# Swapping residues in an 88-residue minibinder against a YbaK-type domain

The target is a YbaK/aminoacyl-tRNA synthetase-associated domain-containing protein from Pyrobaculum, and the sequence shown may be only one domain of it.

Target sequence: MSRISLEDFGEVIRLAEPVRTVKEAARAVGVEEGKIVKTLVVKCGGEFKAYIIRGTKKLDLKKLGCSMATPQEVLNMTGYPVGGVPPVLNIPVYIDIDLLKDEYVYGGGGDDYSLLKFQPRVLVERGVAKPVEL

Starting minibinder: GVFVKPEELEGPVEVEIVENSSEKLERFIRALEVYVDWGALEGALVKAEGDEIEVKVKINGEVYSFIITSEEIEEVEKRINKIINKLN

The predicted pose of the binder on its target:
């Protein structure tokens, strides 16, 4: 299973300093924290899935019938470390429908030194993420 | 906060071994920082014994136990506690 080219879905922004928090990411690209998104890898009934949500939002894993994937499981299933998981993956990806209001958001770019600026609508239009109401 | 009674960290436990590998350890440390930033931790307990550290965290009602081994265990424990203490 090969990694997907993130540049096909947005602009990869290389950072001079590592970012590890929503606040740091927002400052690095000069946007409000609500423009930062996170990709959570979860395990639901033995299947791994990912949810894209605003960095300022919390996902109710019990409501979804899921648990948080461990750091090793995230790496094994996606090829990316926790905190660097991009919004395009080879496992099922769901995106919070609220994000479709934004023209651009910034998510994980594969590591501490990269962010991906992307259009949430493009992920849905290309069938690589399914919108959900969260 | 982060200081909860040990029995509040009981329940189904997912165990992950974090071997003394520079790469695995740094990935775990990063994940812990991310969990704290996301507000995902409902509780945490750090126990150091010999050359092992057990970090128990509770996320959405599930308990995860990470067993870290390191030849530099005192420095690793210091880094972990610094991150966990941000929950206070």
């Amino acid at each position: 299973m090969s990694r997907i080219s993130l540049e096909d879905f947005g602009e990869v922004i290389r950072l001079a300093e590592p970012v590890r928090t929503v606040k740091e990411a927002a400052r690095a690209v000069g946007v409000e924290e609500g423009k930062i998104v996170k990709t959570l890898v979860v395990k639901c009934g033995g299947e791994f899935k990912a949810y894209i949500i605003r960095g300022t939002k919390k996902l109710d894993l019990k409501k979804l019938g899921c648990s948080m994937a461990t750091p090793q499981e995230v790496l094994n299933m996606t090829g990316y470390p926790v905190g660097g998981v991009p919004p395009v993956l080879n496992i099922p990806v769901y995106i919070d429908i609220d994000l479709l209001k934004d023209e651009y958001v910034y998510g994980g770019g594969g590591d501490d030194y990269s962010l991906l600026k992307f259009q949430p609508r493009v992920l849905v239009e290309r069938g690589v993420a399914k919108p959900v109401e969260l | 906060g982060v200081f909860v009674k040990p029995e509040e960290l009981e329940g189904p436990v997912e165990v992950e071994i974090v071997e003394n590998s520079s790469e695995k350890l740094e990935r775990f440390i990063r994940a812990l920082e991310v969990y704290v930033d996301w507000g995902a931790l409902e509780g945490a307990l750090v126990k150091a014994e010999g050359d092992e550290i057990e970090v128990k965290v509770k996320i959405n009602g599930e308990v995860y136990s990470f067993i870290i081994t390191s030849e530099e265990i005192e420095e690793v424990e210091k880094r972990i506690n610094k991150i966990i203490n941000k929950l206070n």

Everything below is computed: a prediction model supplied both the structures and the verdicts on binding, and nothing was measured in an assay.

## K24P/R30L/F66E

For the K24P/R30L/F66E mutant, we'd expect binding to be much weaker than the working design's, which at this point was the starting minibinder. K24, on the binder's first helix, had only marginal contact with the target's Q72. R30, further along that helix, was busier: its side chain hydrogen-bonded to the backbone of target V82 and G83 and formed a salt bridge with D112. F66, on the binder's fourth strand, packed against target P71. With all three swaps in place, the model could no longer settle on a reliable docked arrangement. One plausible factor is that a charged glutamate is a poor stand-in for an aromatic ring against a proline, but the three swaps can't be separated. None was kept.

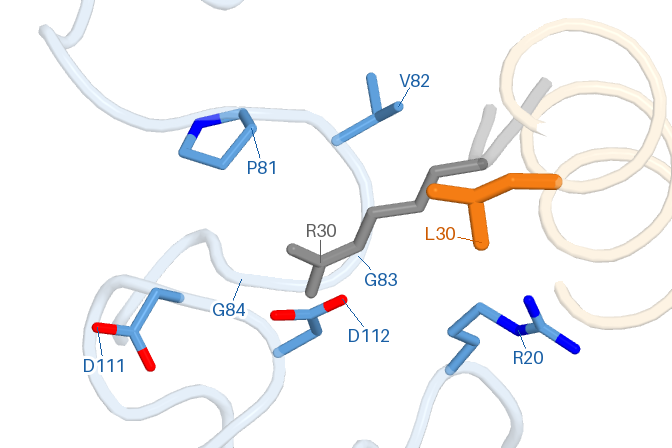
Close-up of R30L, with the old binder side chain in gray, the new one in orange and target residues R20, P81, V82, G83, G84, D111 and D112 in blue. Only one of the repeated predictions is pictured each time, with dashes for its possible hydrogen bonds; the text counts only contacts that most of the models share.

## E16A/V34L/F66L

Predicted engagement of the target by the E16A/V34L/F66L mutant waned sharply. On the binder's first strand, E16 used its side chain to hydrogen-bond to target T70 and to the backbone of Q72. V34, on the first helix, packed on V82 and G83, while F66 again sat against P71. No trustworthy placement came back for the mutant, so there are no new contacts to compare. Alanine can't make the hydrogen bonds that E16's side chain made, which may have contributed, though V34L and F66L changed at the same time. The starting minibinder remained the working design.

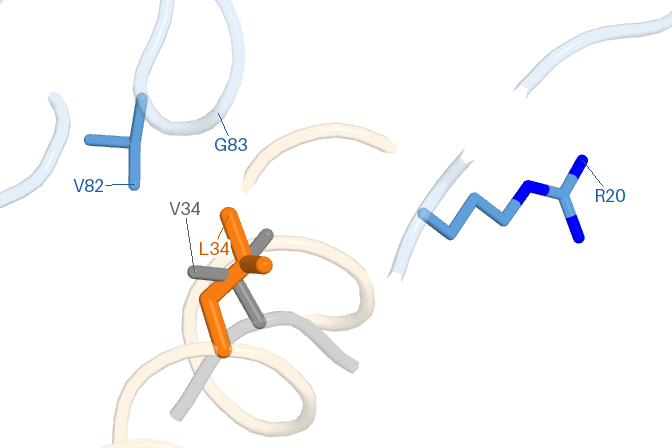
Close-up of the binder's V34L swap, with target residues R20, V82 and G83.

## K24L/G61M/F66L

K24L/G61M/F66L vs. the working design: weaker, by prediction. G61, in a binder loop, had only grazed target K62, and M61 did pack on it. Elsewhere, L24 and L66 held no lasting contact, so F66's packing on P71 was gone. E16 also lost its hydrogen bonds to T70 and the Q72 backbone. Binder E33 now packed on target R20 but also sat near target E24, a like charge, and Y35 picked up V82. Leucine is smaller than phenylalanine and has no ring, which may explain the loss at P71. Which swap did the most harm is unknown, and none was carried forward.

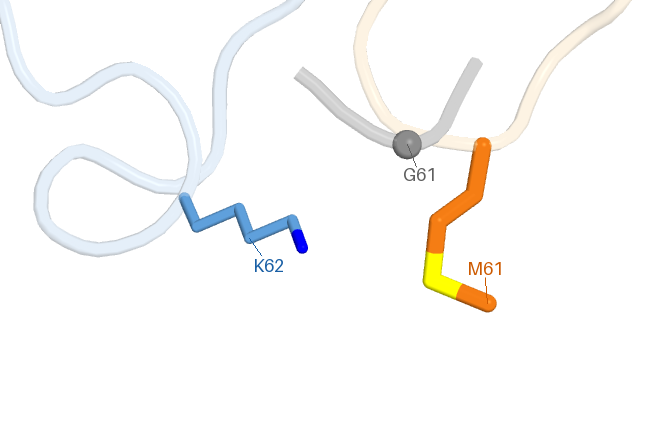
Close-up of the binder's G61M swap beside target K62.

## A31L

After A31L, the modelled affinity for the target was much lower. A31 lies on the binder's first helix, where its small side chain packed on target P71 and V82. This was a lone swap, so the drop belongs to it: the model found no dependable pose with leucine there. The likely reason is size, since leucine needs room that alanine does not. A31 stayed.

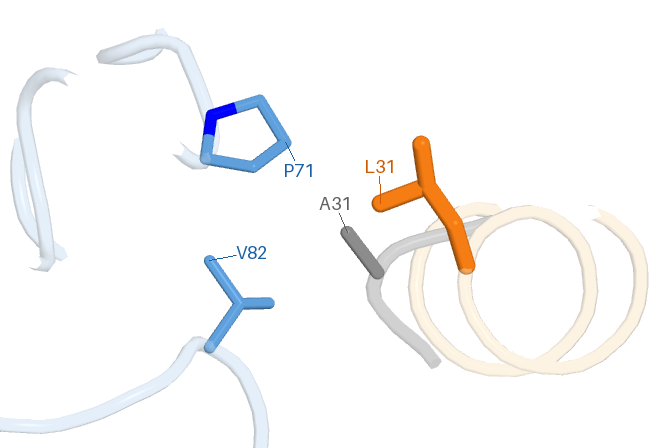
Close-up of the binder's A31L swap, with target residues P71 and V82.

## Y64W

As a result of Y64W, predicted affinity decreased. Y64, on the binder's fourth strand, had hydrogen-bonded through its side chain to the backbone of target M68 and packed on T70. W64 kept no steady contact, and the whole binder shifted. E16 lost its contacts with T70 and Q72. There were gains too, with W38 reaching M68 and V82 and E74 packing on Q72, but they evidently didn't compensate. Tryptophan is bulkier than tyrosine and lacks its hydroxyl, so it probably couldn't fill the same role. The tyrosine was retained.

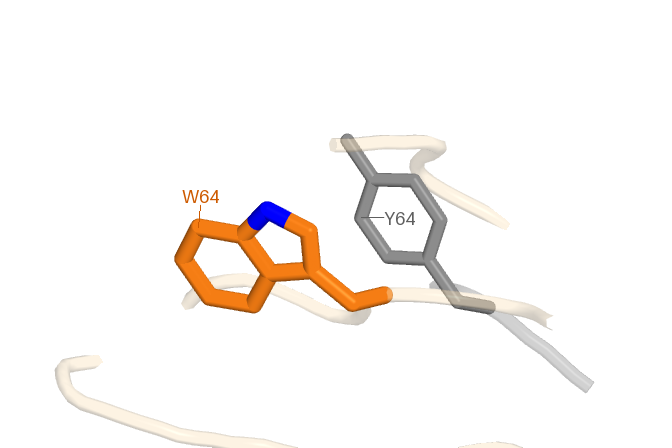
Close-up of the binder's Y64W swap, the old binder laid onto the new pose, with no target residue close enough to be drawn.

## A40F

Predicted binding affinity following A40F turned out higher. A40 sits in the loop just after the binder's first helix, and as alanine it made only slight contact with target M68. F40 packed on both M68 and the target's L40. R30 also gained a side-chain hydrogen bond to the backbone of target R20, while V34 let go of G83. The simplest inference is that a large aromatic side chain covered greasy target surface that alanine was too small to reach. A40F was kept, and the mutant carrying it became the working design.

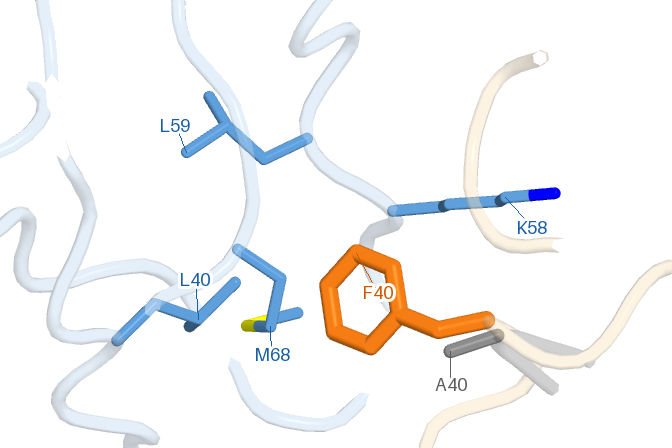
Close-up of the binder's A40F swap, with target residues L40, K58, L59 and M68.

## R30F

For the R30F mutant, we'd expect binding to be stronger than the working design's. In that design, binder R30 formed a salt bridge with target D112 and hydrogen-bonded to the backbone of R20, but it also sat close to R20's like charge. F30 gave up the polar contacts and packed on R20, P81, G83 and D112 instead. The pose moved: E33 now packed on R20, V34 on G83 and Y35 on P71, while E16 lost its hydrogen bond to T70 and I59 its packing on M68. Removing a positive charge from beside R20 while adding a broad ring to pack there may account for the gain. R30F joined A40F in the working design.

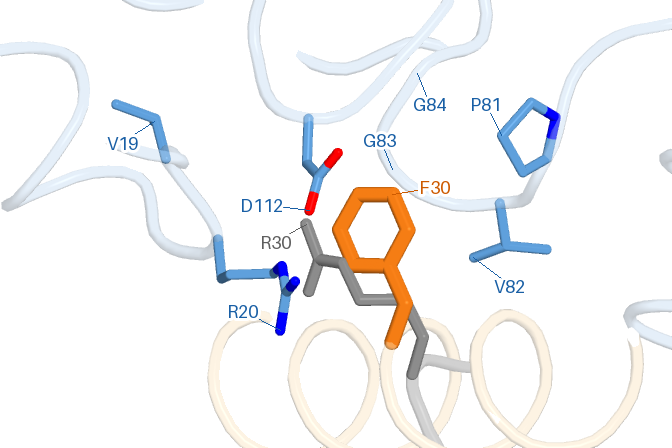
Close-up of the binder's R30F swap, with target residues V19, R20, P81, V82, G83, G84 and D112.

## F3N

Predicted engagement of the target by the F3N mutant persisted essentially unchanged. F3 is in a loop near the binder's start and had no steady contact with the target, and neither did N3. A position that doesn't touch the partner has little direct say in binding, which fits the result. F3 stayed as it was.

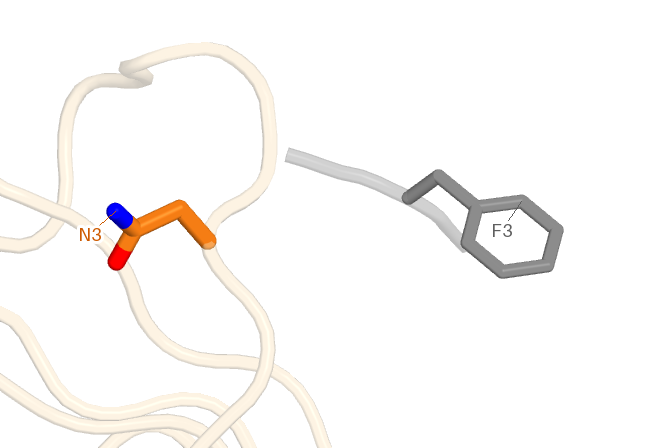
Close-up of the binder's F3N swap, the old binder laid onto the new pose, with no target residue close enough to be drawn.

## D37N/E77I/N88D

D37N/E77I/N88D vs. the working design: much weaker, by prediction. D37, near the end of the binder's first helix, packed on target T21 and hydrogen-bonded through its side chain to the backbone of V22. E77, on the second helix, packed on P71 and did the same with the backbone of Q72. N88, the last residue, only brushed D60 and K62. The mutant had no pose worth trusting. Isoleucine can't replace E77's side-chain hydrogen bond, which is one likely cost, but the swaps weren't tested apart. All three were dropped.

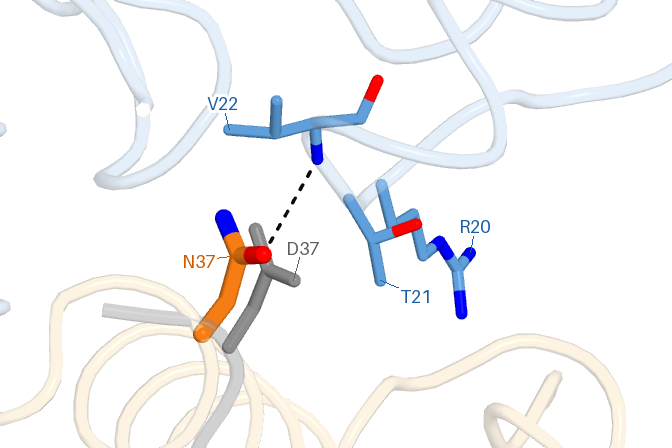
Close-up of the binder's D37N swap, with target residues R20, T21 and V22.

## R27E/F30I/E74N

After R27E/F30I/E74N, the computed affinity for the target was much lower. R27, on the first helix, had packed on target L75; E27 formed a salt bridge with R20 instead. That came as E33 lost its own salt bridge to the same arginine. I30 held on to R20 but not P81, G83 or D112, and N74 lost E74's packing on Q72. A31 also came off V82, although D37 gained packing on V22. Isoleucine offers less surface than phenylalanine, which may explain the thinner contact at position 30. The blame can't be divided further, and the working design was unchanged.

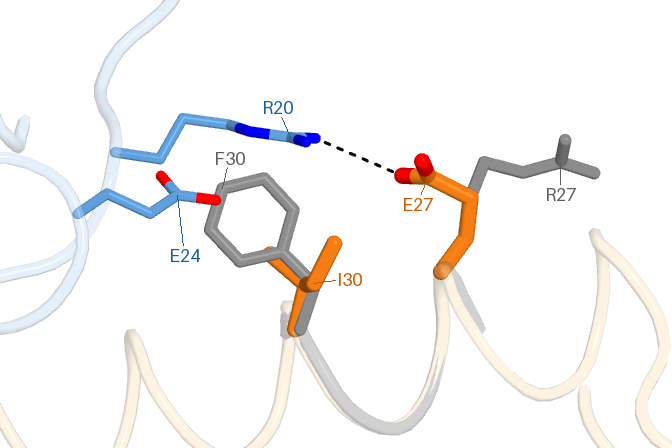
Close-up of the binder's F30I and R27E swaps, the old binder laid onto the new pose, with target residues R20 and E24.

## F30E/E33W/L87Q

As a result of F30E/E33W/L87Q, predicted affinity fell sharply. Before the swaps, F30 packed across R20, P81, G83 and D112, and E33 paired its negative charge with R20. L87, late in the second helix, was only loosely near K62. The model lost confidence in where the mutant docks. Tryptophan has no charge to pair with R20, so E33W plausibly hurt, but F30E removed a well-used ring at the same time. None of the three was retained.

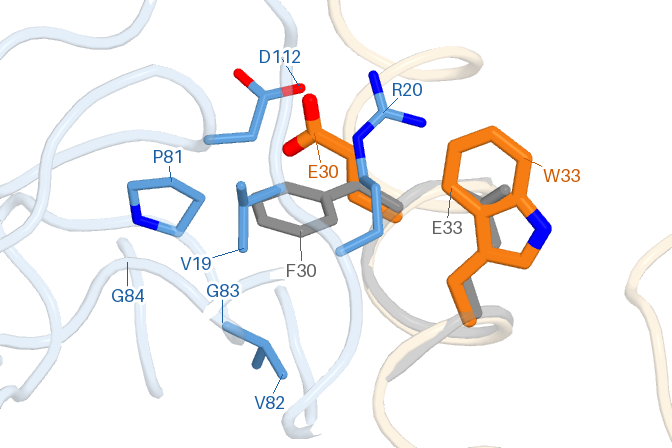
Close-up of the binder's F30E and E33W swaps, the variant laid onto the earlier design's pose, with target residues V19, R20, P81, V82, G83, G84 and D112.

## E74H/N85Y/N88W

Predicted binding affinity following E74H/N85Y/N88W turned out about the same. The contacts themselves changed a good deal. H74 kept Q72 and added a hydrogen bond to T70. Y85 packed on L61, K62, C66 and S67, but N85's side-chain hydrogen bond to the M68 backbone disappeared. W88 packed on L61 and hydrogen-bonded to the backbone of L59. Perhaps the lost polar contact offset the added packing; the contacts alone don't settle it. The swaps were not adopted.

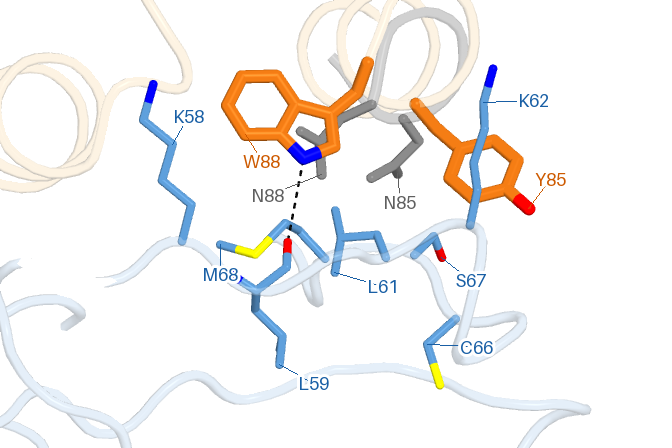
Close-up of the binder's N85Y and N88W swaps, with target residues K58, L59, L61, K62, C66, S67 and M68.

## N88L

For the N88L mutant, we'd expect binding to be on par with the working design's. N88 had only slight contact with D60 and K62, and L88 had only slight contact with K62. With so little touching the target either way, a small effect is unsurprising. N88 was left in place.

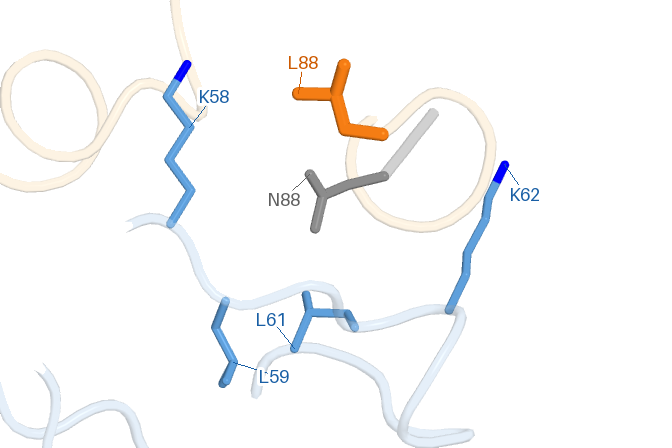
Close-up of the binder's N88L swap, with target residues K58, L59, L61 and K62.

## A31M/D37V/N88L

Predicted engagement of the target by the A31M/D37V/N88L mutant waned sharply. A31 had packed on P71 and V82, and D37 had held T21 and the V22 backbone. No reliable pose emerged with the swaps made. Since N88L alone made little difference, suspicion falls on A31M, D37V or both. The working design stood.

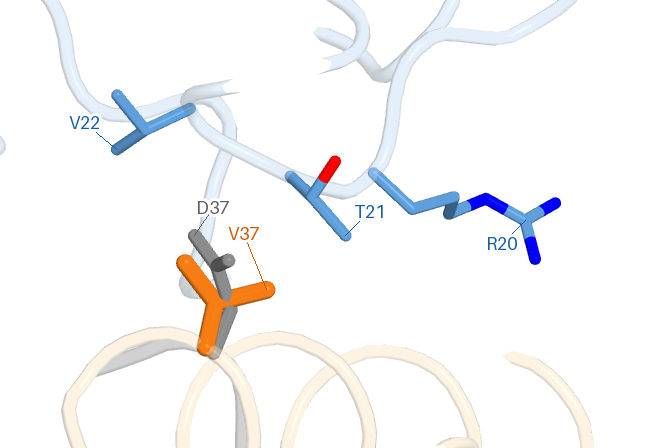
Close-up of the binder's D37V swap, the variant laid onto the earlier design's pose, with target residues R20, T21 and V22.

## W38K

W38K vs. the working design: much weaker, by prediction. W38, at the end of the binder's first helix, packed on the target's K38 and L40. With lysine there, the model couldn't place the binder dependably. This single swap removed a large ring and put a positive charge where target K38 already supplies one, a likely source of trouble. W38 was kept.

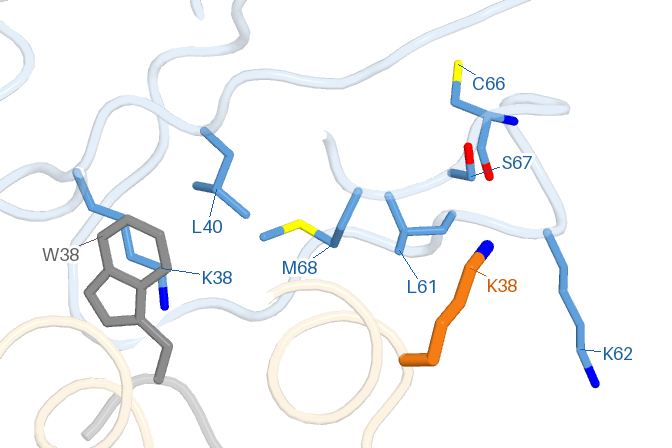
Close-up of the binder's W38K swap, the variant laid onto the earlier design's pose, with target residues K38, L40, L61, K62, C66, S67 and M68.

## V15I/K58R/L87F

After V15I/K58R/L87F, the predicted affinity for the target was higher. Oddly, none of the swapped residues gained much contact: positions 15 and 58, both on binder strands, had no steady contact before or after, and F87 was as loosely near K62 as L87 had been. The changes appeared elsewhere. G39's backbone hydrogen-bonded to target K58, F40 packed on that lysine too, and N88 made a backbone-to-backbone hydrogen bond with K62. An indirect effect through the binder's own packing is possible, but the contacts don't prove it or show which swap mattered. All three were carried forward.

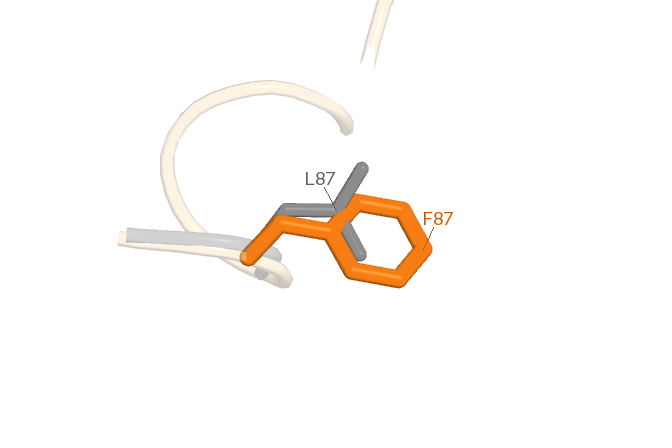
Close-up of the binder's L87F swap, with no target residue close enough to be drawn.

## The final design

The best design overall combined A40F, R30F and V15I/K58R/L87F, and its predicted binding was much stronger than the starting minibinder's.

Final minibinder: GVFVKPEELEGPVEIEIVENSSEKLERFIFALEVYVDWGFLEGALVKAEGDEIEVKVRINGEVYSFIITSEEIEEVEKRINKIINKFN

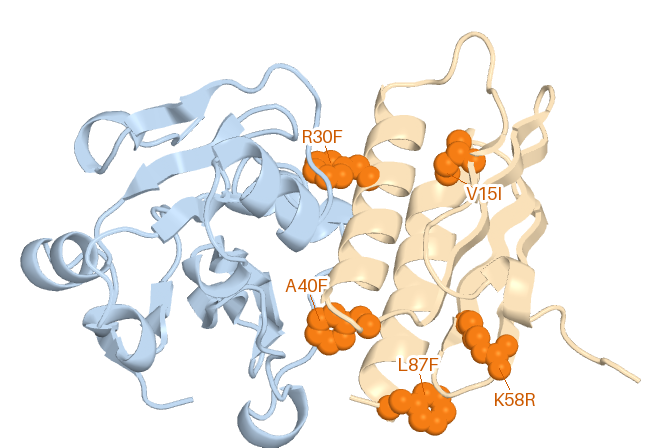
The whole final complex, with the target in pale blue, the binder in pale orange and the side chains that differ from the start as orange spheres.

## What this target wants from a binder

The predictions favor a first helix that carries most of the interface. Position 31 needs to stay small against P71 and V82: leucine alone was badly predicted, and methionine appeared in a failed combination. Positions 38 and 40 call for large aromatics over the target's K38, L40 and M68. Phenylalanine also suited position 30, beside R20, P81 and G83, whereas isoleucine and glutamate there appeared only in mutants that fared much worse.

Polar residues matter around that packing. A negative charge at E33 suits R20, and D37 reaches the V22 backbone, although replacements at both were tested only in combination. On the second helix, E77, N81 and N85 hydrogen-bond to the backbone around M68, A69 and Q72. N85 may be negotiable, since tyrosine was tolerated there alongside two other swaps.

Y64 deserves caution: tryptophan hurt in the starting design, yet the final interface shows no steady contact from that tyrosine. Positions 3 and 88 tolerated single swaps. What the predictions warn against most clearly is extra bulk at 31 and a lysine in place of the tryptophan at 38.